Side-chain swaps in a nanobody against a DUF3489 protein

A tyrosine on a helix supplies the only aromatic ring in a site otherwise rich in alanines and basic residues. The site belongs to the target, a DUF3489 domain-containing protein from Rhodobacterales, and the sequence used here may be a single domain of it. Every structure below is a prediction, and every outcome is inferred from those structures rather than measured.

Target sequence: MTTTKKTECNQADAKATKHTSKPKPYKKARLAAMLSRPRGATQSQLEKALGWQPHSVRAAISQLRKGGADVLLDRSGKTPTYRIDAAA

Starting nanobody: EVQLVESGGGLVQPGGSLRLSCAASGFTESVPFYGWFRQAPGQEREFVALIFRRRGATDYEDSAKGRFTISRDNAKNTVYLQMNSLKPEDTGVYFCAALALDPATGGVDEYWGQGTQVTVSS

Predicted complex (target, then binder):
Amino acid sequence: MTTTKKTECNQADAKATKHTSKPKPYKKARLAAMLSRPRGATQSQLEKALGWQPHSVRAAISQLRKGGADVLLDRSGKTPTYRIDAAA
Amino acid sequence: EVQLVESGGGLVQPGGSLRLSCAASGFTESVPFYGWFRQAPGQEREFVALIFRRRGATDYEDSAKGRFTISRDNAKNTVYLQMNSLKPEDTGVYFCAALALDPATGGVDEYWGQGTQVTVSS
């Protein structure tokens, strides 16, 4: 990381490089990202990944819809899955 | 290489306005949305606003609704946060973020700028 080679320079420098870690402070953005995956996310996956109660997940999805996001609940598989529709 | 560069922060009086900019470059993968976050002294970083790349849908933290507007200029790969009616509690470091889908890991890669200071003080 370093200082010079591969040490710590990926923190707080001009370049914003990050691994697939899961810091807590941006849970709404993580929700939006999980919904944007091709496979979307189930209610349980969202609760677990975000550490939210079920009603908090539903409230956040409702807020995304109010802002214009087309969040679908796809029931075609075994477990209902939320996904943001890729169609225009 | 992925880069996010924020600008536009500063010192302003309560009731004032600032426009933050975030220039994004180096993305080689699909980025479904960009966001603005802020961190006040002694607090956790908190969500302020996001905007989706495709339809431009937005979402705001409750305290920002009606005062802040997130927008984008895709030709310039730049995201903006127009902040009006600023209050002392809006003081903090504002970070631009891009959250990219990583198909290899199935996870979400997070890219953050270094932040720009906004101070609202009488």

Residues are numbered sequentially along each chain, not by an antibody scheme. Each trial makes one or two swaps in the incumbent, the best binder so far, and is judged against it. The first incumbent is the starting nanobody, which has no reliably predicted position on the target.

Trial 1 makes the swap D59P in CDR2, and predicted affinity falls. Neither version docks convincingly, so contacts cannot explain the loss. Proline removes a negative charge and a backbone NH, and either might matter here.

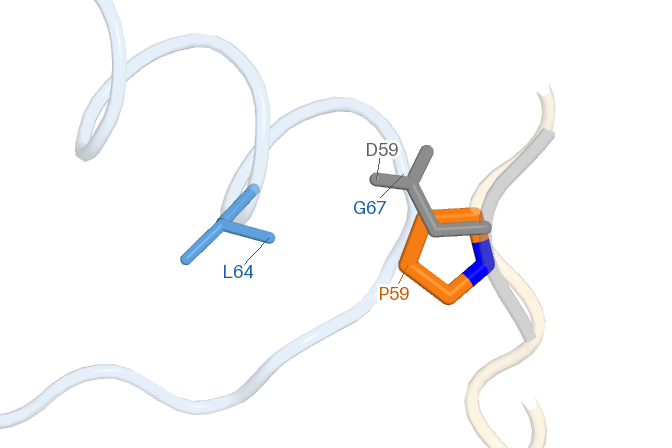
D59P near target L64 and G67, with the old binder laid onto the new pose, the old side chain gray, the new one orange and target residues blue. In every panel, a dashed line is a polar contact in that particular model; the description keeps to bonds found in a majority of the models.

Trial 2 tests F33M in CDR1, leaving predicted affinity about level. A flexible hydrophobic chain replaces an aromatic ring, but the pose stays uncertain and the incumbent keeps F33.

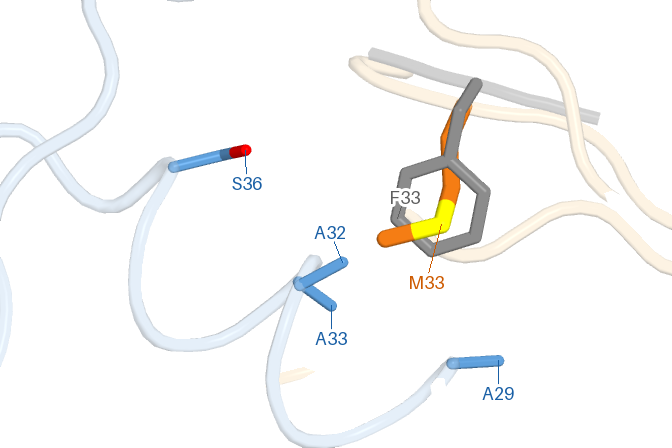
F33M beside target A29, A32, A33 and S36.

With F52N in CDR2, trial 3 sees the modelled interface deteriorate. There are no dependable contacts to compare, though trading a large ring for a small polar amide plausibly removes useful hydrophobic surface. F52 stays.

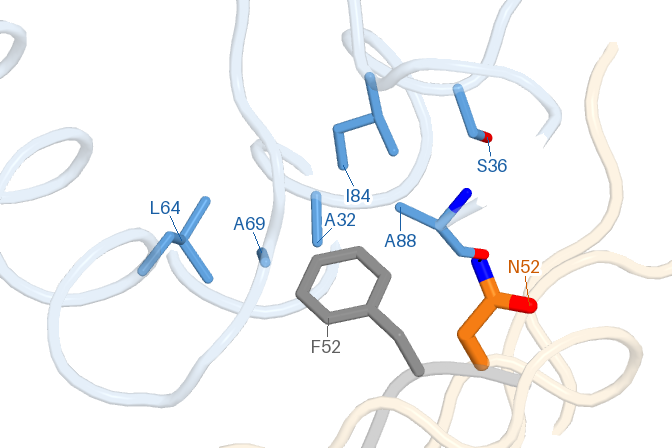
F52N among target A32, S36, L64, A69, I84 and A88.

Trial 4 places E110H in CDR3, and predicted affinity hardly moves. Exchanging the acid for a mostly neutral ring does not settle the binder's position, and the swap is dropped.

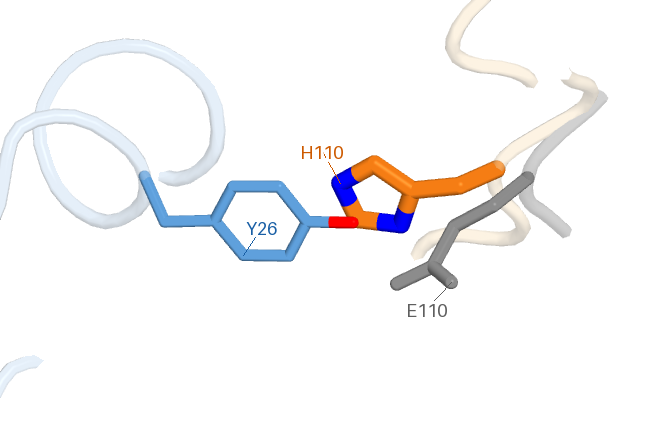
E110H near target Y26, with the old binder laid onto the new pose.

Trial 5 combines L99D+V108I in CDR3, and the modelled interface is no better or worse. One swap adds a charge and the other a little bulk, but the docking remains unresolved and neither is kept.

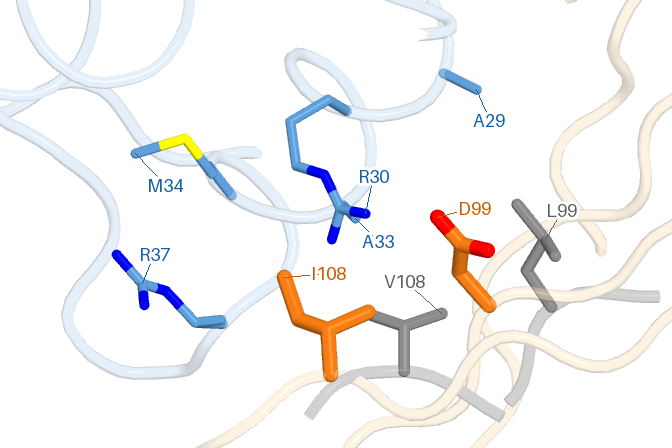
L99D+V108I with target A29, R30, A33, M34 and R37.

In trial 6, F33L+D102L alters CDR1 and CDR3 together, and predicted affinity holds steady. Leucines in place of a ring and an acid yield no trustworthy pose, so the incumbent stands.

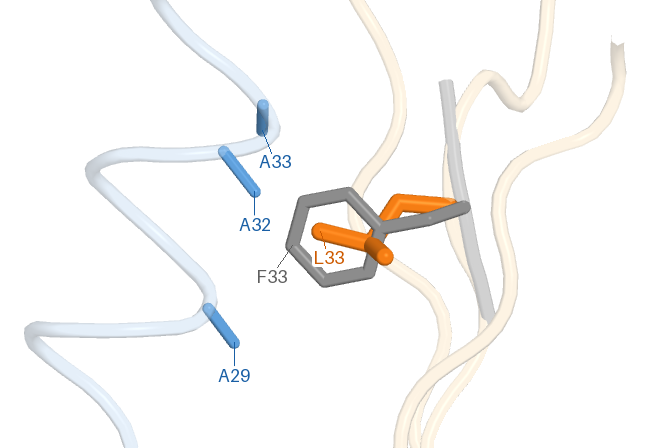
F33L beside target A29, A32 and A33, with the old binder superimposed on the new pose.

Trial 7, R55K in CDR2, leaves predicted affinity much the same. The arginine has no assignable partner, whereas the lysine forms a modelled salt bridge with target D70. An attractive charge pair need not improve the design as a whole, and R55 is retained.

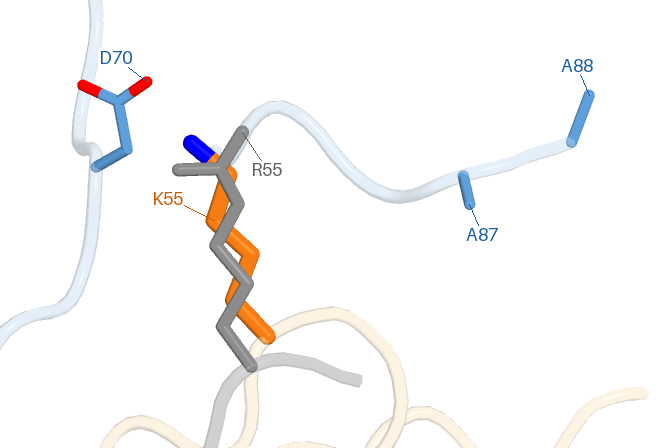
R55K with target D70, A87 and A88.

Trial 8 tries R55G at the same position, and the modelled interface neither improves nor deteriorates. The whole side chain is lost, but with both poses uncertain, this says little about its worth in a docked binder. The swap is set aside.

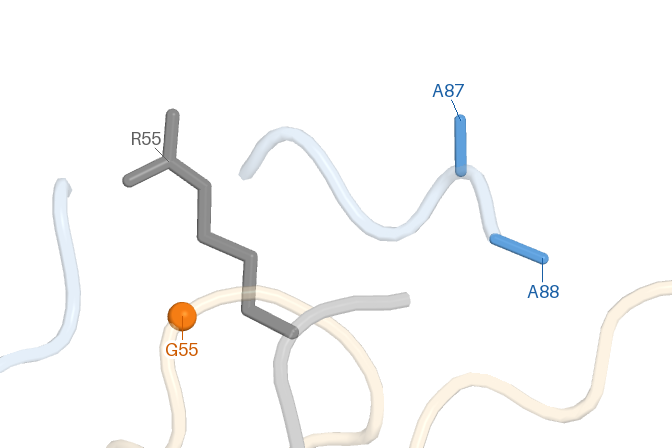
R55G near target A87 and A88.

Trial 9 pairs F33Y in CDR1 with E110W in CDR3, and predicted affinity falls. No reliable contacts account for this. The added hydroxyl, the bulky indole or both could be responsible, and the pair is discarded.

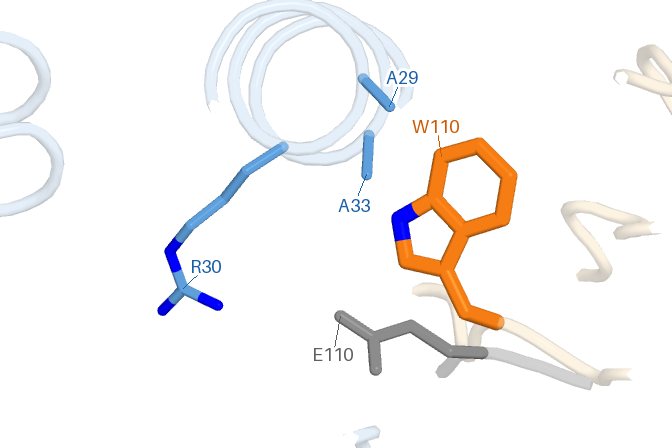
E110W near target A29, R30 and A33, with the old binder laid onto the new pose.

Trial 10 brings G106R into CDR3, with predicted affinity essentially unchanged. A long cationic side chain in place of glycine leaves the placement in doubt, and the starting nanobody remains the incumbent.

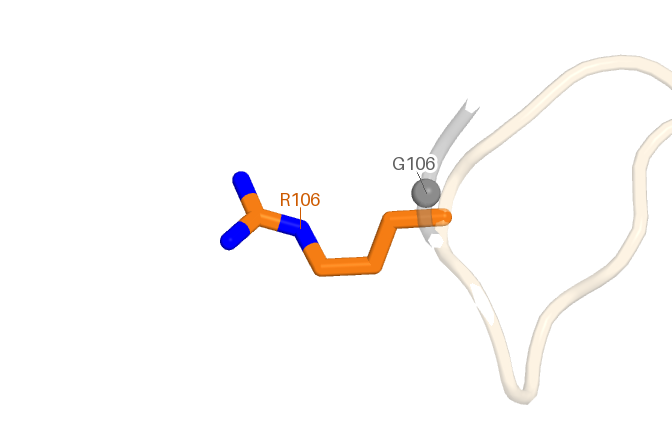
G106R, with no target residue close enough to be drawn.

Trial 11 makes P32K in CDR1, and the modelled interface improves greatly. Where the proline version has no dependable pose, this one docks with K32 resting against target S36. The lysine's long chain may provide useful packing, and removing proline may also free the loop to fit the target helix. The trial cannot separate these effects. P32K is carried forward.

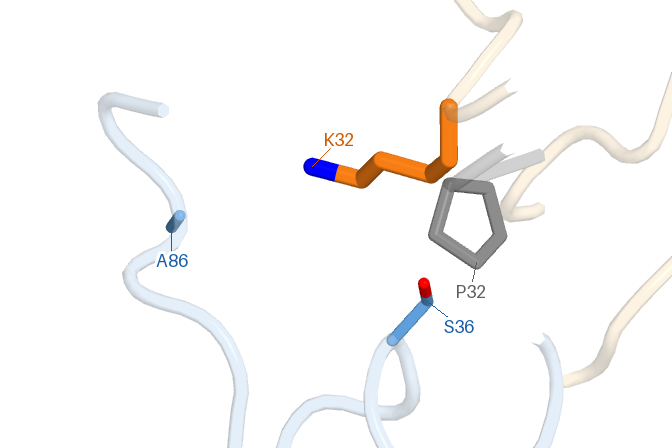
P32K with target S36 and A86.

In trial 12, T58S+E110D trims one side chain in CDR2 and another in CDR3, and predicted affinity falls sharply. Binder position 58 keeps its backbone hydrogen bond to the backbone of target G67, while position 110 loses a glancing contact with target K6. Binder F47 and L101 even gain packing against target P25 and S36, respectively, so the contacts do not explain so large a loss. Threonine's branch may help hold the backbone extended, but neither swap is tested alone. Both are rejected.

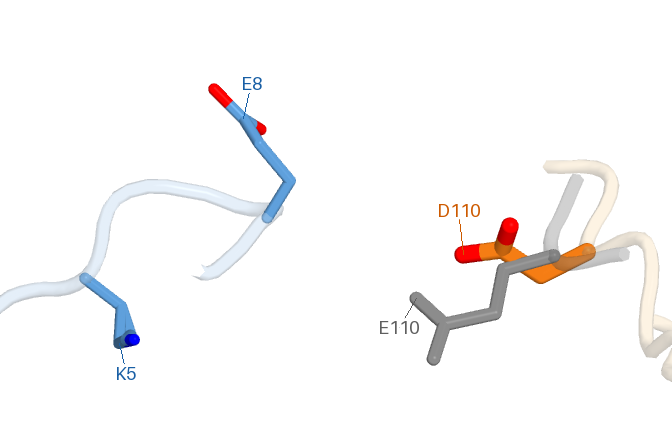
E110D near target K5 and E8.

Trial 13 puts R55I into CDR2, and the modelled interface deteriorates severely. R55 both lies against target A88 and shares a backbone hydrogen bond with it, while isoleucine keeps only the packing. Its branched side chain may disfavor the backbone shape that bond needs. Lysine and glycine, tolerated earlier, lack such a branch, although they are tested in a binder without K32. The incumbent keeps R55.

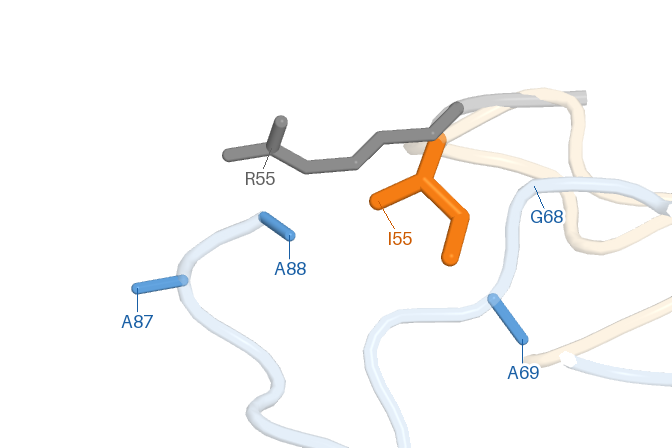
R55I with target G68, A69, A87 and A88.

Trial 14 introduces G106L in CDR3, and predicted affinity falls. The glycine has no lasting contact with the target, whereas leucine grazes target P38, and binder W112 gains packing against target Y26. Perhaps the cost of restricting a flexible loop position outweighs these additions. G106 stays.

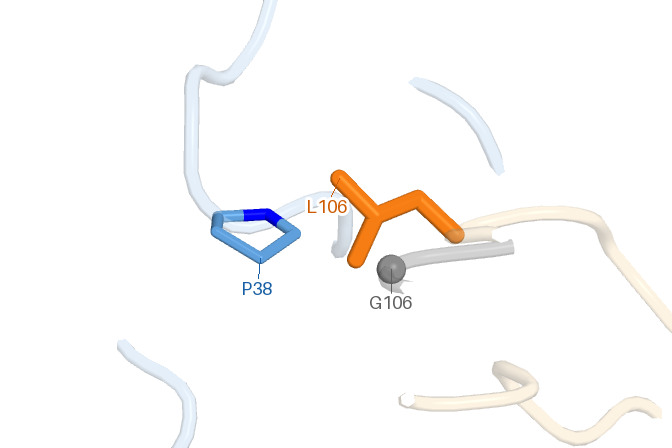
G106L beside target P38.

With D109L+E110P in CDR3, trial 15 sees the modelled interface improve. Position 109 has no steady target partner before or after, and position 110 gives up its light touch on target K6. The binder shifts, bringing its L101 against target A33 and its V108 against target A29. Binder K32 leaves target S36, and binder K65 moves away from the similarly charged target K28. The benefit therefore seems indirect, perhaps from a reshaped, less acidic loop. Neither swap can take the credit alone, and both join the incumbent.

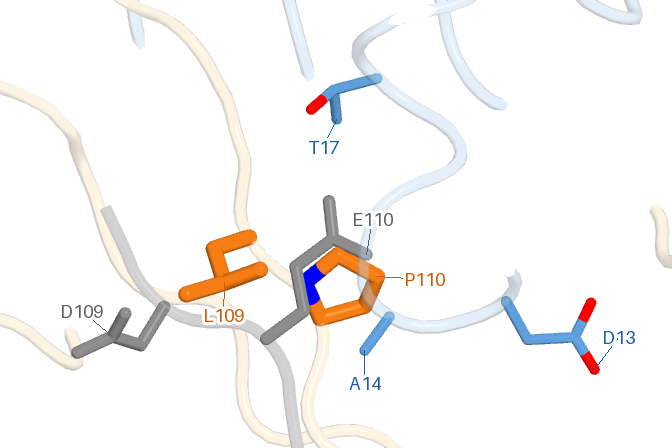
D109L+E110P near target D13, A14 and T17, with the old binder laid onto the new pose.

Trial 16 makes L99Y in CDR3, and predicted affinity rises. Leucine only brushes target A29, but tyrosine lies against both A29 and A33. Small alanines leave a shallow helix surface that a flat ring probably covers well. The pose shifts again: binder K32 returns to target S36, and binder F33 and F37 meet target A29, while the contacts gained by L101 and V108 in trial 15 are lost. L99Y is kept.

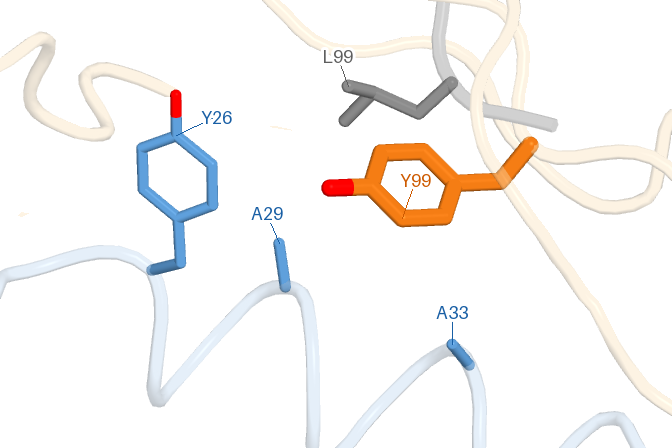
L99Y with target Y26, A29 and A33.

The best design of the series carries P32K+L99Y+D109L+E110P. Its interface is modelled with confidence, and its predicted affinity is far above that of the start.

Final nanobody: EVQLVESGGGLVQPGGSLRLSCAASGFTESVKFYGWFRQAPGQEREFVALIFRRRGATDYEDSAKGRFTISRDNAKNTVYLQMNSLKPEDTGVYFCAAYALDPATGGVLPYWGQGTQVTVSS

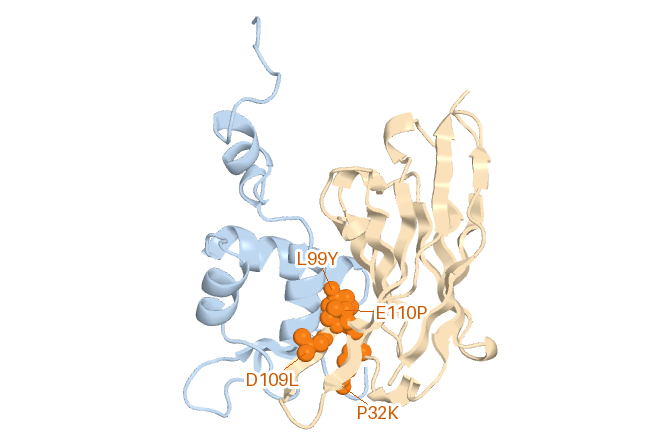
The whole final complex, with the target pale blue, the binder pale orange and the side chains of P32K+L99Y+D109L+E110P as orange spheres.

The predictions favor a binder that covers this target's alanine-rich helix with aromatic rings. Binder F33 and Y99 share target A29 and A33, while binder F52 spans target A32, L64 and I84, which may explain why asparagine serves poorly there. The framework extends the packing, with F37, R45 and W112 around the target's tyrosine, Y26, and F47 against target K28 and A29. At the helix's other end, binder K32, L101 and V108 offer aliphatic surface to the target stretch from S36 to P38.

The favored polar contacts come largely from CDR2. An acid at binder position 59 pairs with target K28, although binder K65 again sits near that positive charge. Binder T58 bonds backbone to backbone with target G67, binder R54 hydrogen-bonds to the backbone of target A86, and binder R55 rests on target A88. In CDR3, the models prefer glycine to leucine at 106, and leucine and proline together to the acids at 109 and 110. They disfavor proline at 32 or 59, asparagine at 52, isoleucine at 55, and the pairs F33Y+E110W and T58S+E110D.